# An antibody Fv against the response regulatory domain of DctD

An arginine projects from a helix in the response regulatory domain of DctD, the C4-dicarboxylate transport transcriptional regulatory protein of Rhizobium meliloti. Beside it lie a lysine, several nonpolar residues and a glycine-containing loop, which together form the site considered here. All structures and binding effects are computed, not measured, and may be mistaken.

Target sequence: SVFLIDDDRDLRKAMQQTLELAGFTVSSFASATEALAGLSADFAGIVISDIRMPGMDGLALFRKILALDPDLPMILVTGHGDIPMAVQAIQDGAYDFIAKPFAADRLVQSARRAE

Starting Fv: VH: EVQLVQSGAEVKKPGESLKISCKGSGYDFTIFEIGWVRQMPGKGLEWMGDILPKTSSTYYSEKFKVQVTISADKSISTAYLQWSSLKASDTAMYYCARPRTILSGFPAYWGQGTLVTVSS VL: DIVMTQTPLSLSVTPGQPASISCRSSQSLEDSDGNNFLHWYLQKPGQSPQLLIYEASNRDEGVPDRFSGSGSGTDFTLKISRVEAEDVGVYYCMQDSQIPHTFGQGTKVEIK

Folding the sequences together gives this model.
């Protein structure tokens, strides 16, 4: 299963549909805080999150996930100006990052490898 | 009871190294960030950076990134703030702090502070 | 970096009278669900900072109900309905929406 976080409603819906067509069970969230509140102690899936979000951003979310389970795969979706932040996250153990704009196949391939 | 206990006051000369400590007790030290906050004499509070002890993941304010090193030793539940070469402008009170809950990022539990004085 | 601006920087209050402190951030601290990443601290003379209000309006455990927080987005207010002698110190707002976390300049509250 997949926890998907992005504050952009249209992109979130598109990503959810892409992942569901590929056979994933997706729970999607508009904010990092809502996603963390919904994350169970026995969650064994993957997390996909945008970096730039109002409130708690994707890096702060990643840090909280590291505290809970550093082996939980996390994929970050980044804009052009966020690549140095994404590189820092990979160095800290994030599974992958995907630069916008991206093809649906890129998202699915990364999620497949992380599962 | 959550407690953060810091090492004692330090009087140093410019150019000397220093490592001050913050020992956490009463909770699982490894899963909560430990942040460091500077307060220069007569001035406000400045967030310097933090560390997640479980993974040693460390974030710094850009202002402090090359001036200090933040580290932790999980085996003794202790976080550290370290200078390789002190300057007189490093004279300040330094606090460590931990978030309110595992899900929050704002400090709620504070150490007692470590006064660092750097003078000739 | 998110800049936090407090007004006033200093406040002299007659005991028993209300006090109000404003904090403005350079960008919104509100997430898509309406949570505000703005917190208030009091540093009493000679003491470590202590948390008063978290997430704009929630009193921390043990904080008297004469303290209240309000506001959203970029504009926040801390109110003390009746200032007591023990309320003397410096009040700081702080954001943890983005790294680096940043504090306001502080508001010194004194009894006159």
């Amino acid at each position: 299963s997949v926890f998907l976080i992005d504050d952009d409603r249209d992109l979130r819906k598109a990503m959810q549909q892409t992942l569901e067509l590929a056979g994933f069970t997706v729970s999607s969230f508009a904010s990092a805080t809502e996603a963390l509140a919904g994350l169970s102690a026995d969650f064994a899936g993957i997390v996909i999150s945008d970096i730039r979000m109002p409130g708690m951003d994707g890096l702060a979310l990643f840090r909280k996930i590291l505290a809970l389970d550093p082996d939980l795969p996390m994929i970050l979706v980044t804009g052009h100006g966020d690549i140095p932040m994404a590189v820092q996250a990979i160095q800290d153990g994030a599974y992958d990052f995907i630069a916008k704009p991206f093809a649906a196949d890129r998202l699915v391939q990364s999620a497949r490898r992380a599962e | 009871e959550v407690q953060l206990v810091q090492s004692g006051a330090e009087v140093k000369k410019p150019g000397e190294s220093l490592k001050i400590s913050c020992k956490g007790s009463g909770y699982d030290f490894t899963i909560f960030e430990i942040g460091w906050v500077r307060q220069m004499p007569g001035k406000g509070l400045e967030w310097m950076g933090d560390i997640l002890p479980k993974t040693s993941s460390t974030y710094y304010s850009e202002k402090f990134k090359v001036q200090v090193t933040i580290s932790a030793d999980k085996s003794i539940s202790t976080a550290y703030l370290q200078w390789s070469s002190l300057k007189a402008s490093d004279t300040a009170m330094y606090y460590c702090a931990r978030p309110r809950t595992i899900l929050s990022g704002f400090p709620a539990y504070w150490g007692q502070g470590t006064l660092v004085t750097v003078s000739s | 970096d998110i800049v936090m601006t407090q007004t006033p920087l200093s406040l002299s209050v007659t005991p028993g009278q209300p006090a109000s402190i404003s904090c403005r951030s350079s960008q919104s601290l509100e997430d898509s669900d309406g949570n505000n990443f703005l917190h208030w601290y009091l540093q009493k003379p000679g003491q470590s900072p202590q948390l008063l209000i978290y997430e704009a309006s929630n009193r921390d455990e043990g904080v008297p109900d004469r303290f209240s927080g309000s506001g959203s987005g970029t504009d926040f207010t801390l109110k003390i309905s009746r200032v007591e002698a023990e309320d003397v110190g410096v009040y700081y707002c702080m954001q943890d929406s983005q790294i680096p976390h940043t504090f306001g300049q502080g508001t010194k509250v004194e009894i006159k």

The prefixes H: and L: mark the binder's heavy and light chains, and target residues have no prefix. Numbering is sequential along each chain. Each variant is built on and compared with the reference, the best design so far.

In the starting model, H:E33 and H:D50 form salt bridges with the arginine, R63, and H:E33 also pairs with K64. CDR-H2 lies against L66, A67 and P70, while the light chain meets A30, S31, G55 and M56.

## The light-chain loops and CDR-H2

Modeling suggests that D to Y at position L:31 costs the binder much of its affinity. The aspartate in CDR-L1 only grazes S31, T33, P54 and G55, yet with tyrosine the Fv has no reliable placement. These slight contacts do not explain so large an effect.

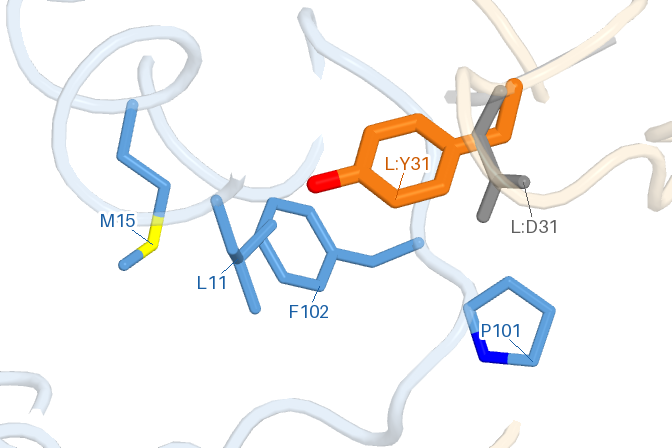
D to Y at position L:31, with the old binder laid onto the new pose, the old side chain in gray, the new in orange and target L11, M15, P101 and F102 in blue. The close-ups each come from a single predicted structure, whose polar contacts are dashed; a bond that most other predictions lack is treated as absent in the text.

A variant combining L to M at position H:52, K to Q at H:54, S to M at L:32 and D to N at L:33 is predicted to fall far below the reference. Originally, H:L52 rests on R63, L66 and A67, H:K54 hydrogen-bonds to the A67 backbone, L:S32 touches A30 and L:D33 bonds to S31. No dependable pose emerges, and the responsible substitution cannot be singled out.

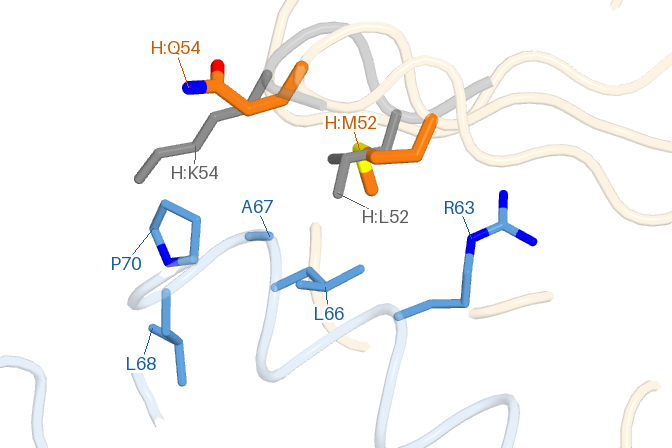
L to M at position H:52 and K to Q at H:54, with target R63, L66, A67, L68 and P70.

Predicted affinity for S to A at position L:97 drops sharply. This CDR-L3 serine sits against G55 and hydrogen-bonds to its backbone, whereas the alanine variant cannot be placed with confidence. The hydroxyl may support that contact, directly or by shaping the loop.

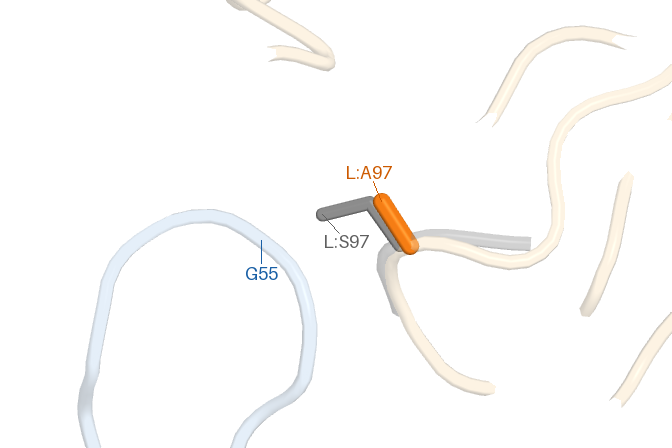
S to A at position L:97, with target G55.

With L to W at position H:52, the modeled binder suffers a large loss of affinity. The leucine's fit against R63, L66 and A67 gives way to an uncertain pose, suggesting that an indole is too bulky here.

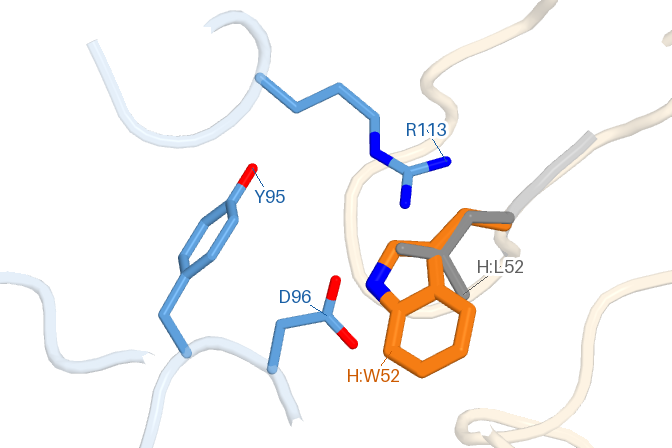
L to W at position H:52, with the old binder laid onto the new pose and target Y95, D96 and R113 drawn.

The variant with T to V at position H:55 far outperforms the reference in predicted binding. Valine keeps the threonine's contact with L66 and adds P70, while H:Y59 gains Q88. Exchanging a hydroxyl for a methyl probably suits this nonpolar patch without adding bulk. This variant becomes the reference.

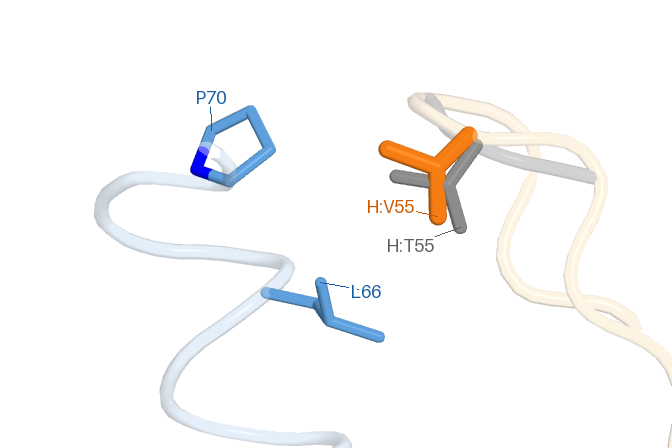
T to V at position H:55, with target L66 and P70.

## CDR-H3 and the surrounding loops

Predicted affinity goes down with S to T at position H:104 and Q to E at L:98. H:T104 preserves the backbone hydrogen bond to K64, but L:E98 loses the glutamine's faint contact with D57, possibly through charge repulsion. The bond from H:S57 to D92 also disappears. The effects of the two substitutions cannot be separated.

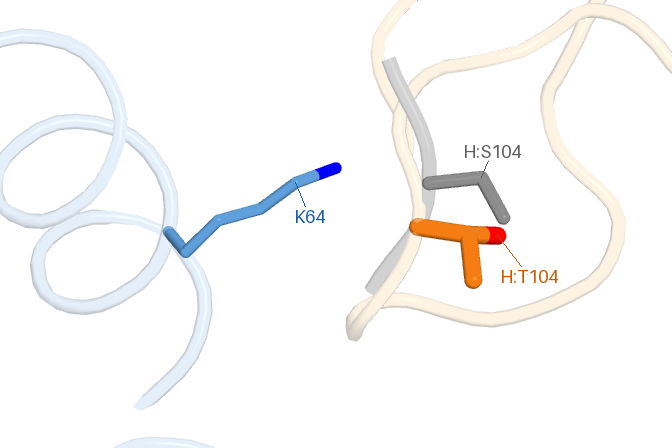
S to T at position H:104, with target K64.

Modeling suggests that the binder retains about the same affinity upon R to L at position H:100 and I to F at H:102. Neither residue at H:100 engages the target steadily. H:F102 keeps the backbone bond to K64 and adds packing against A67 and L68, but the pair brings no net benefit and the reference stands.

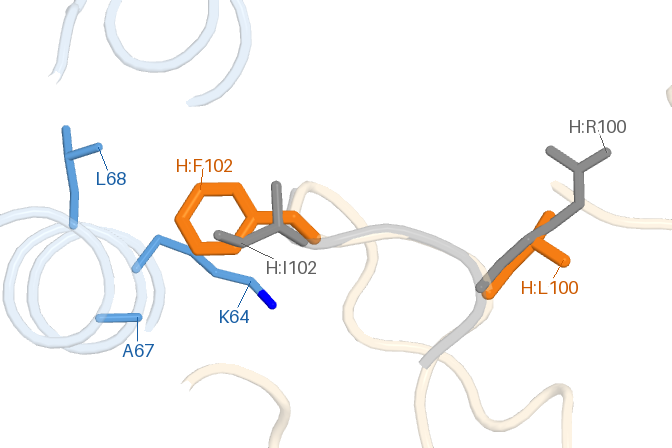
I to F at position H:102 and R to L at H:100, with target K64, A67 and L68.

The set of I to F at position H:102, D to E at L:33, D to S at L:96 and S to A at L:97 is predicted to underperform the reference. The phenylalanine again reaches A67 and L68, L:E33 lies against S31 and the like-charged E34, and L:96 has no steady contact. L:A97 touches G55 without the serine's hydrogen bond. That loss may contribute, as may the broken links from H:E33 to K64 and H:K54 to A67.

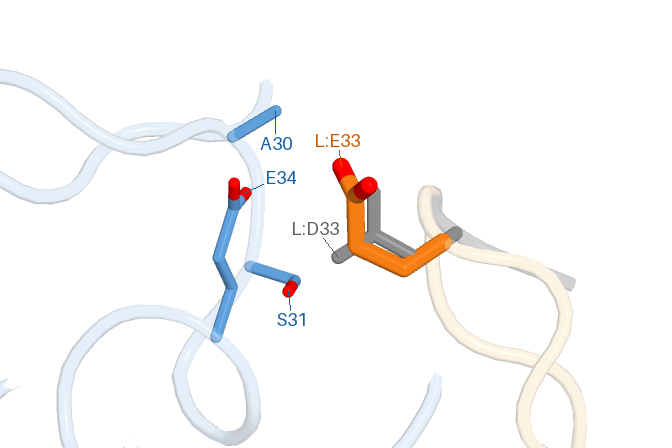
D to E at position L:33, with target A30, S31 and E34.

Computed affinity for E to F at position L:30, F to K at L:37, Q to Y at L:98 and I to Q at L:99 falls steeply. L:F37 covers G55 and M56, whereas lysine keeps only G55, and the other positions remain marginal. Trading a ring for a charge beside methionine may be costly, although H:Y59 also loses R63 and Q88.

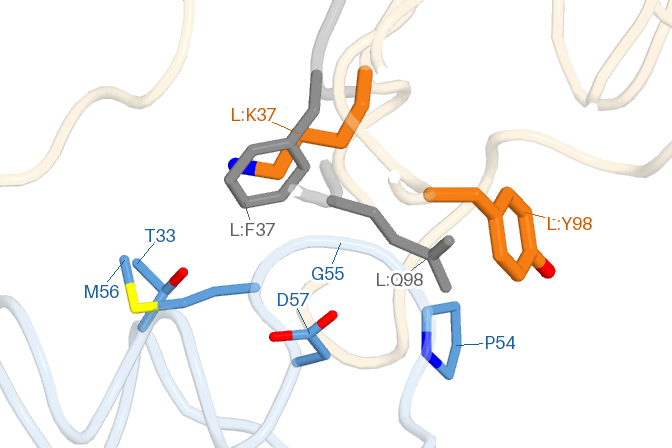
F to K at position L:37 and Q to Y at L:98, with target T33, P54, G55, M56 and D57.

Upon D to E at position H:50, L to Y at H:52, K to T at H:54 and S to H at L:32, modeled binding weakens greatly. The original residues supply a salt bridge to R63, packing along its helix, a bond to the A67 backbone and contact with A30. The variant has no trustworthy pose, so crowding around R63 is only a possible cause.

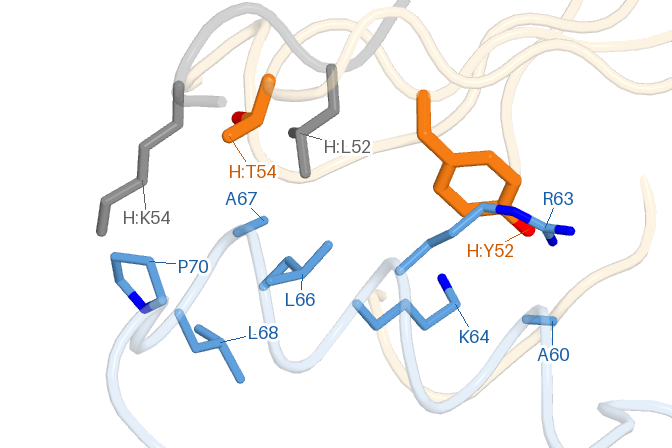
K to T at position H:54 and L to Y at H:52, with target residues including R63, K64, L66 and A67.

A variant with S to I at position H:57, I to F at H:102, S to T at H:104 and I to S at L:99 is predicted to outperform the reference. In a shifted pose, H:I57 trades the serine's bond to D92 for packing against R63 and D92, and its backbone bonds to R63. H:F102 settles against L36, K64 and L68, H:T104 loses the bond to K64, and L:S99 merely brushes D57. Broader nonpolar contact plausibly helps, though no substitution is isolated. All four are carried forward.

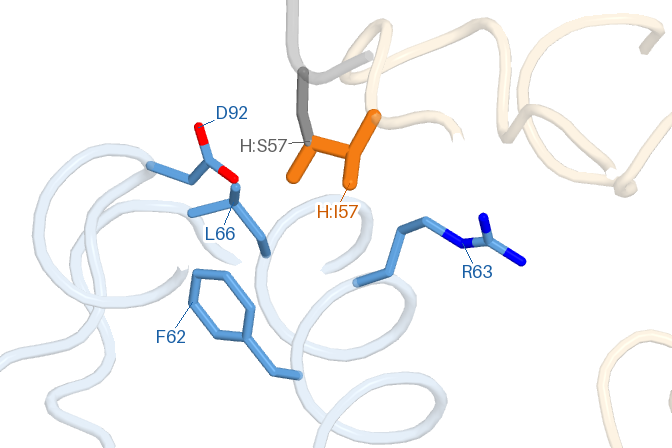
S to I at position H:57, with target F62, R63, L66 and D92.

Predicted affinity for F to W at position H:102, L to N at H:103, D to F at L:31 and F to Y at L:37 declines. Tryptophan lacks the contact with L68, and H:N103 gives up A37 while hydrogen-bonding to T33. Both light-chain positions keep their partners in the P54 loop. The new polar bonds may not repay the loss of leucine packing, but the cause is unresolved.

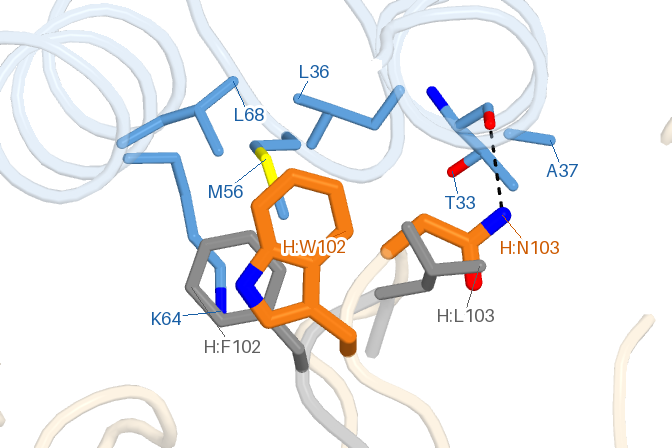
L to N at position H:103 and F to W at H:102, with target T33, L36, A37, M56, K64 and L68.

## The A30 edge and the R63 helix

Modeling suggests that E to V at position L:30 with S to N at L:32 lowers affinity. Valine only skims P54 and G55, while asparagine bonds to the backbones of D7 and A30, which serine hardly reaches. The pose shifts, however, and R63 loses its salt bridge with H:E33 and its packing with H:L52. Gains at the edge seem to come at the expense of the center.

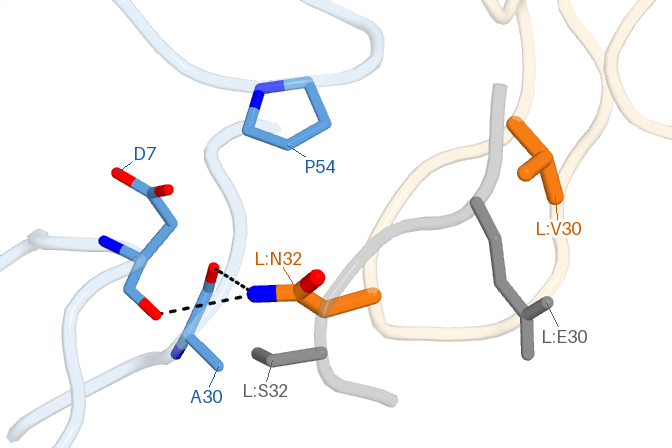
S to N at position L:32 and E to V at L:30, with target D7, A30 and P54.

Alone, L to Y at position H:52 leaves the variant far behind the reference in predicted binding. Tyrosine still lies against R63, but that arginine loses the H:E33 salt bridge and the H:I57 backbone bond, and H:V55 leaves A67. As with tryptophan, a large ring appears to fit poorly.

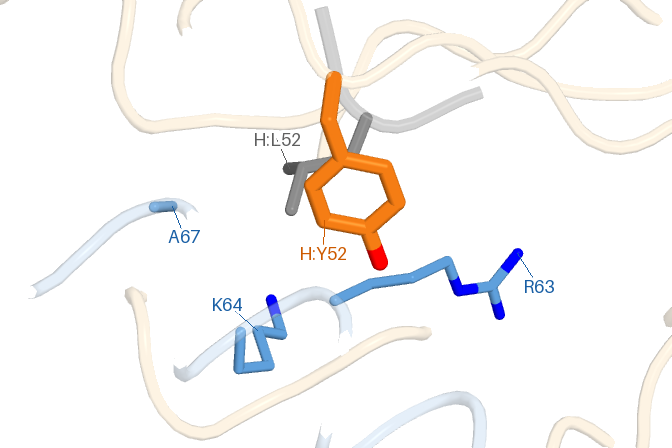
L to Y at position H:52, with target R63, K64 and A67.

Predicted affinity for F to K at position H:102 goes down sharply. The backbone bond to K64 survives, but packing against L36, K64 and L68 vanishes. The pose moves, and R63 loses its salt bridges with H:E33 and H:D50. A positive charge is probably ill suited to a surface of leucines and lysine.

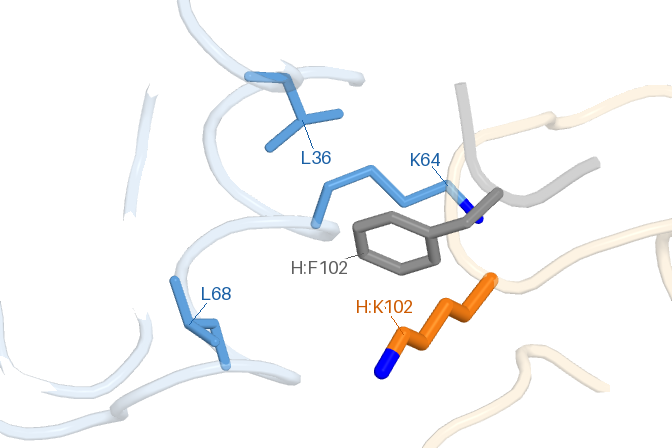
F to K at position H:102, with target L36, K64 and L68.

Upon G to I at position H:105 and D to E at L:33, the modeled binder gains affinity. Isoleucine reaches M56 where glycine has no steady contact, and glutamate touches A30 while remaining near the like-charged E34. H:D50 adds a backbone bond to R63. Covering the methionine is a plausible benefit, although neither substitution is tested alone. Both enter the reference.

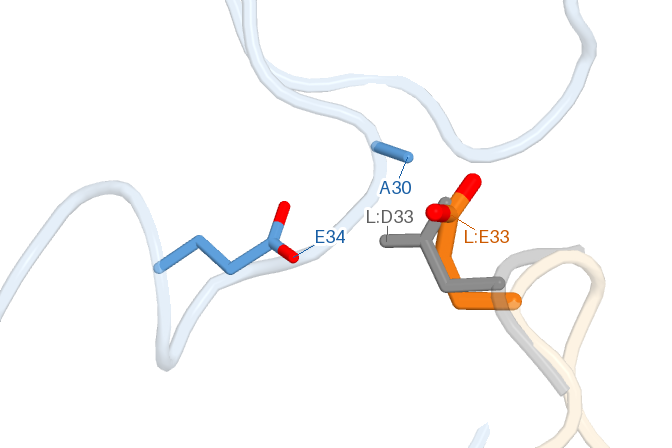
D to E at position L:33, with target A30 and E34.

The variant with V to Y at position H:55 is predicted to underperform the reference. Valine here contacts R63, L66 and A67, whereas tyrosine contacts L66 and P70, and the salt bridge from H:E33 to R63 is lost. The position seems to prefer a compact nonpolar group.

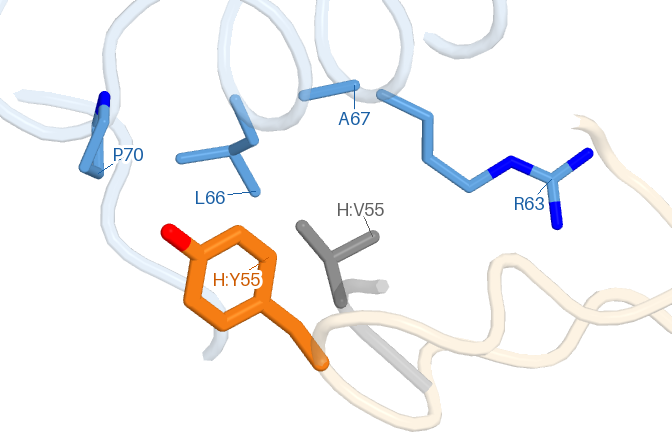
V to Y at position H:55, with target R63, L66, A67 and P70.

Predicted affinity for F to W at position H:102 stays about the same. Tryptophan gives up L68 but retains packing against L36 and K64 and the backbone bond to K64. Either ring appears acceptable, suggesting that the earlier decline with H:W102 involves the accompanying substitutions. The reference keeps phenylalanine.

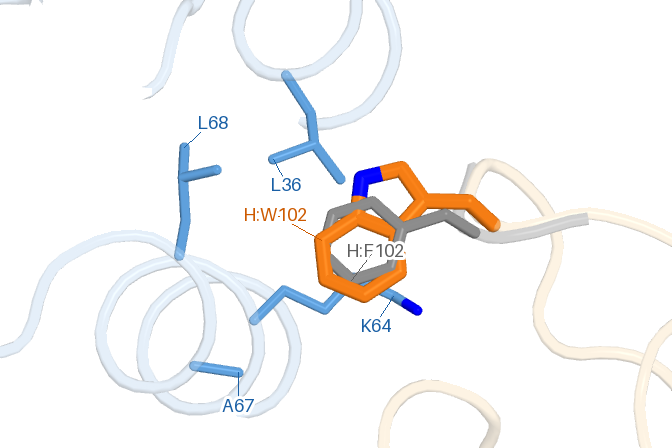
F to W at position H:102, with target L36, K64, A67 and L68.

## The whole interface

The best design carries H:V55, H:I57, H:F102, H:T104, H:I105, L:E33 and L:S99. It is predicted to bind far better than the starting Fv, with a confidently modeled interface.

Final Fv: VH: EVQLVQSGAEVKKPGESLKISCKGSGYDFTIFEIGWVRQMPGKGLEWMGDILPKVSITYYSEKFKVQVTISADKSISTAYLQWSSLKASDTAMYYCARPRTFLTIFPAYWGQGTLVTVSS VL: DIVMTQTPLSLSVTPGQPASISCRSSQSLEDSEGNNFLHWYLQKPGQSPQLLIYEASNRDEGVPDRFSGSGSGTDFTLKISRVEAEDVGVYYCMQDSQSPHTFGQGTKVEIK

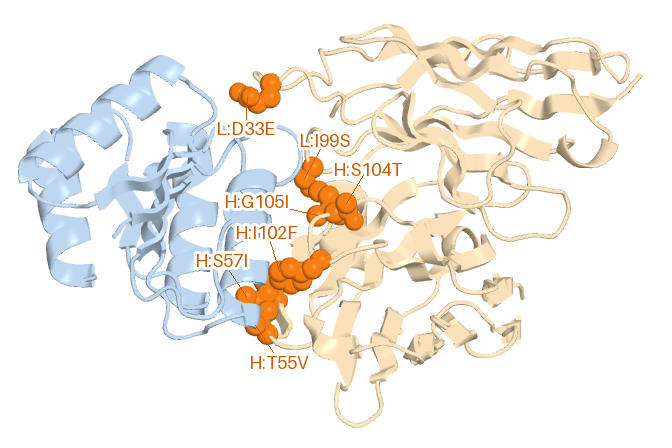
The final complex, with the target in pale blue, the binder in pale orange and side chains that differ from the start as orange spheres.

The predictions favor a binder organized around R63 and K64, with acidic side chains at H:33 and H:50 and aliphatic packing beside them, from leucine at H:52 and valine at H:55. An aromatic residue at H:102 suits L36 and K64 while its backbone bonds to the lysine. Isoleucines at H:57 and H:105, leucine at H:103 and phenylalanine at L:37 extend the packing, though their support comes only from combined substitutions. Near P54 and G55, the models favor keeping L:D31 and L:S97.

The predictions disfavor large rings at H:52, H:55 and L:31, lysine at H:102, and peripheral hydrogen bonds gained at the cost of the salt bridges to R63 and K64.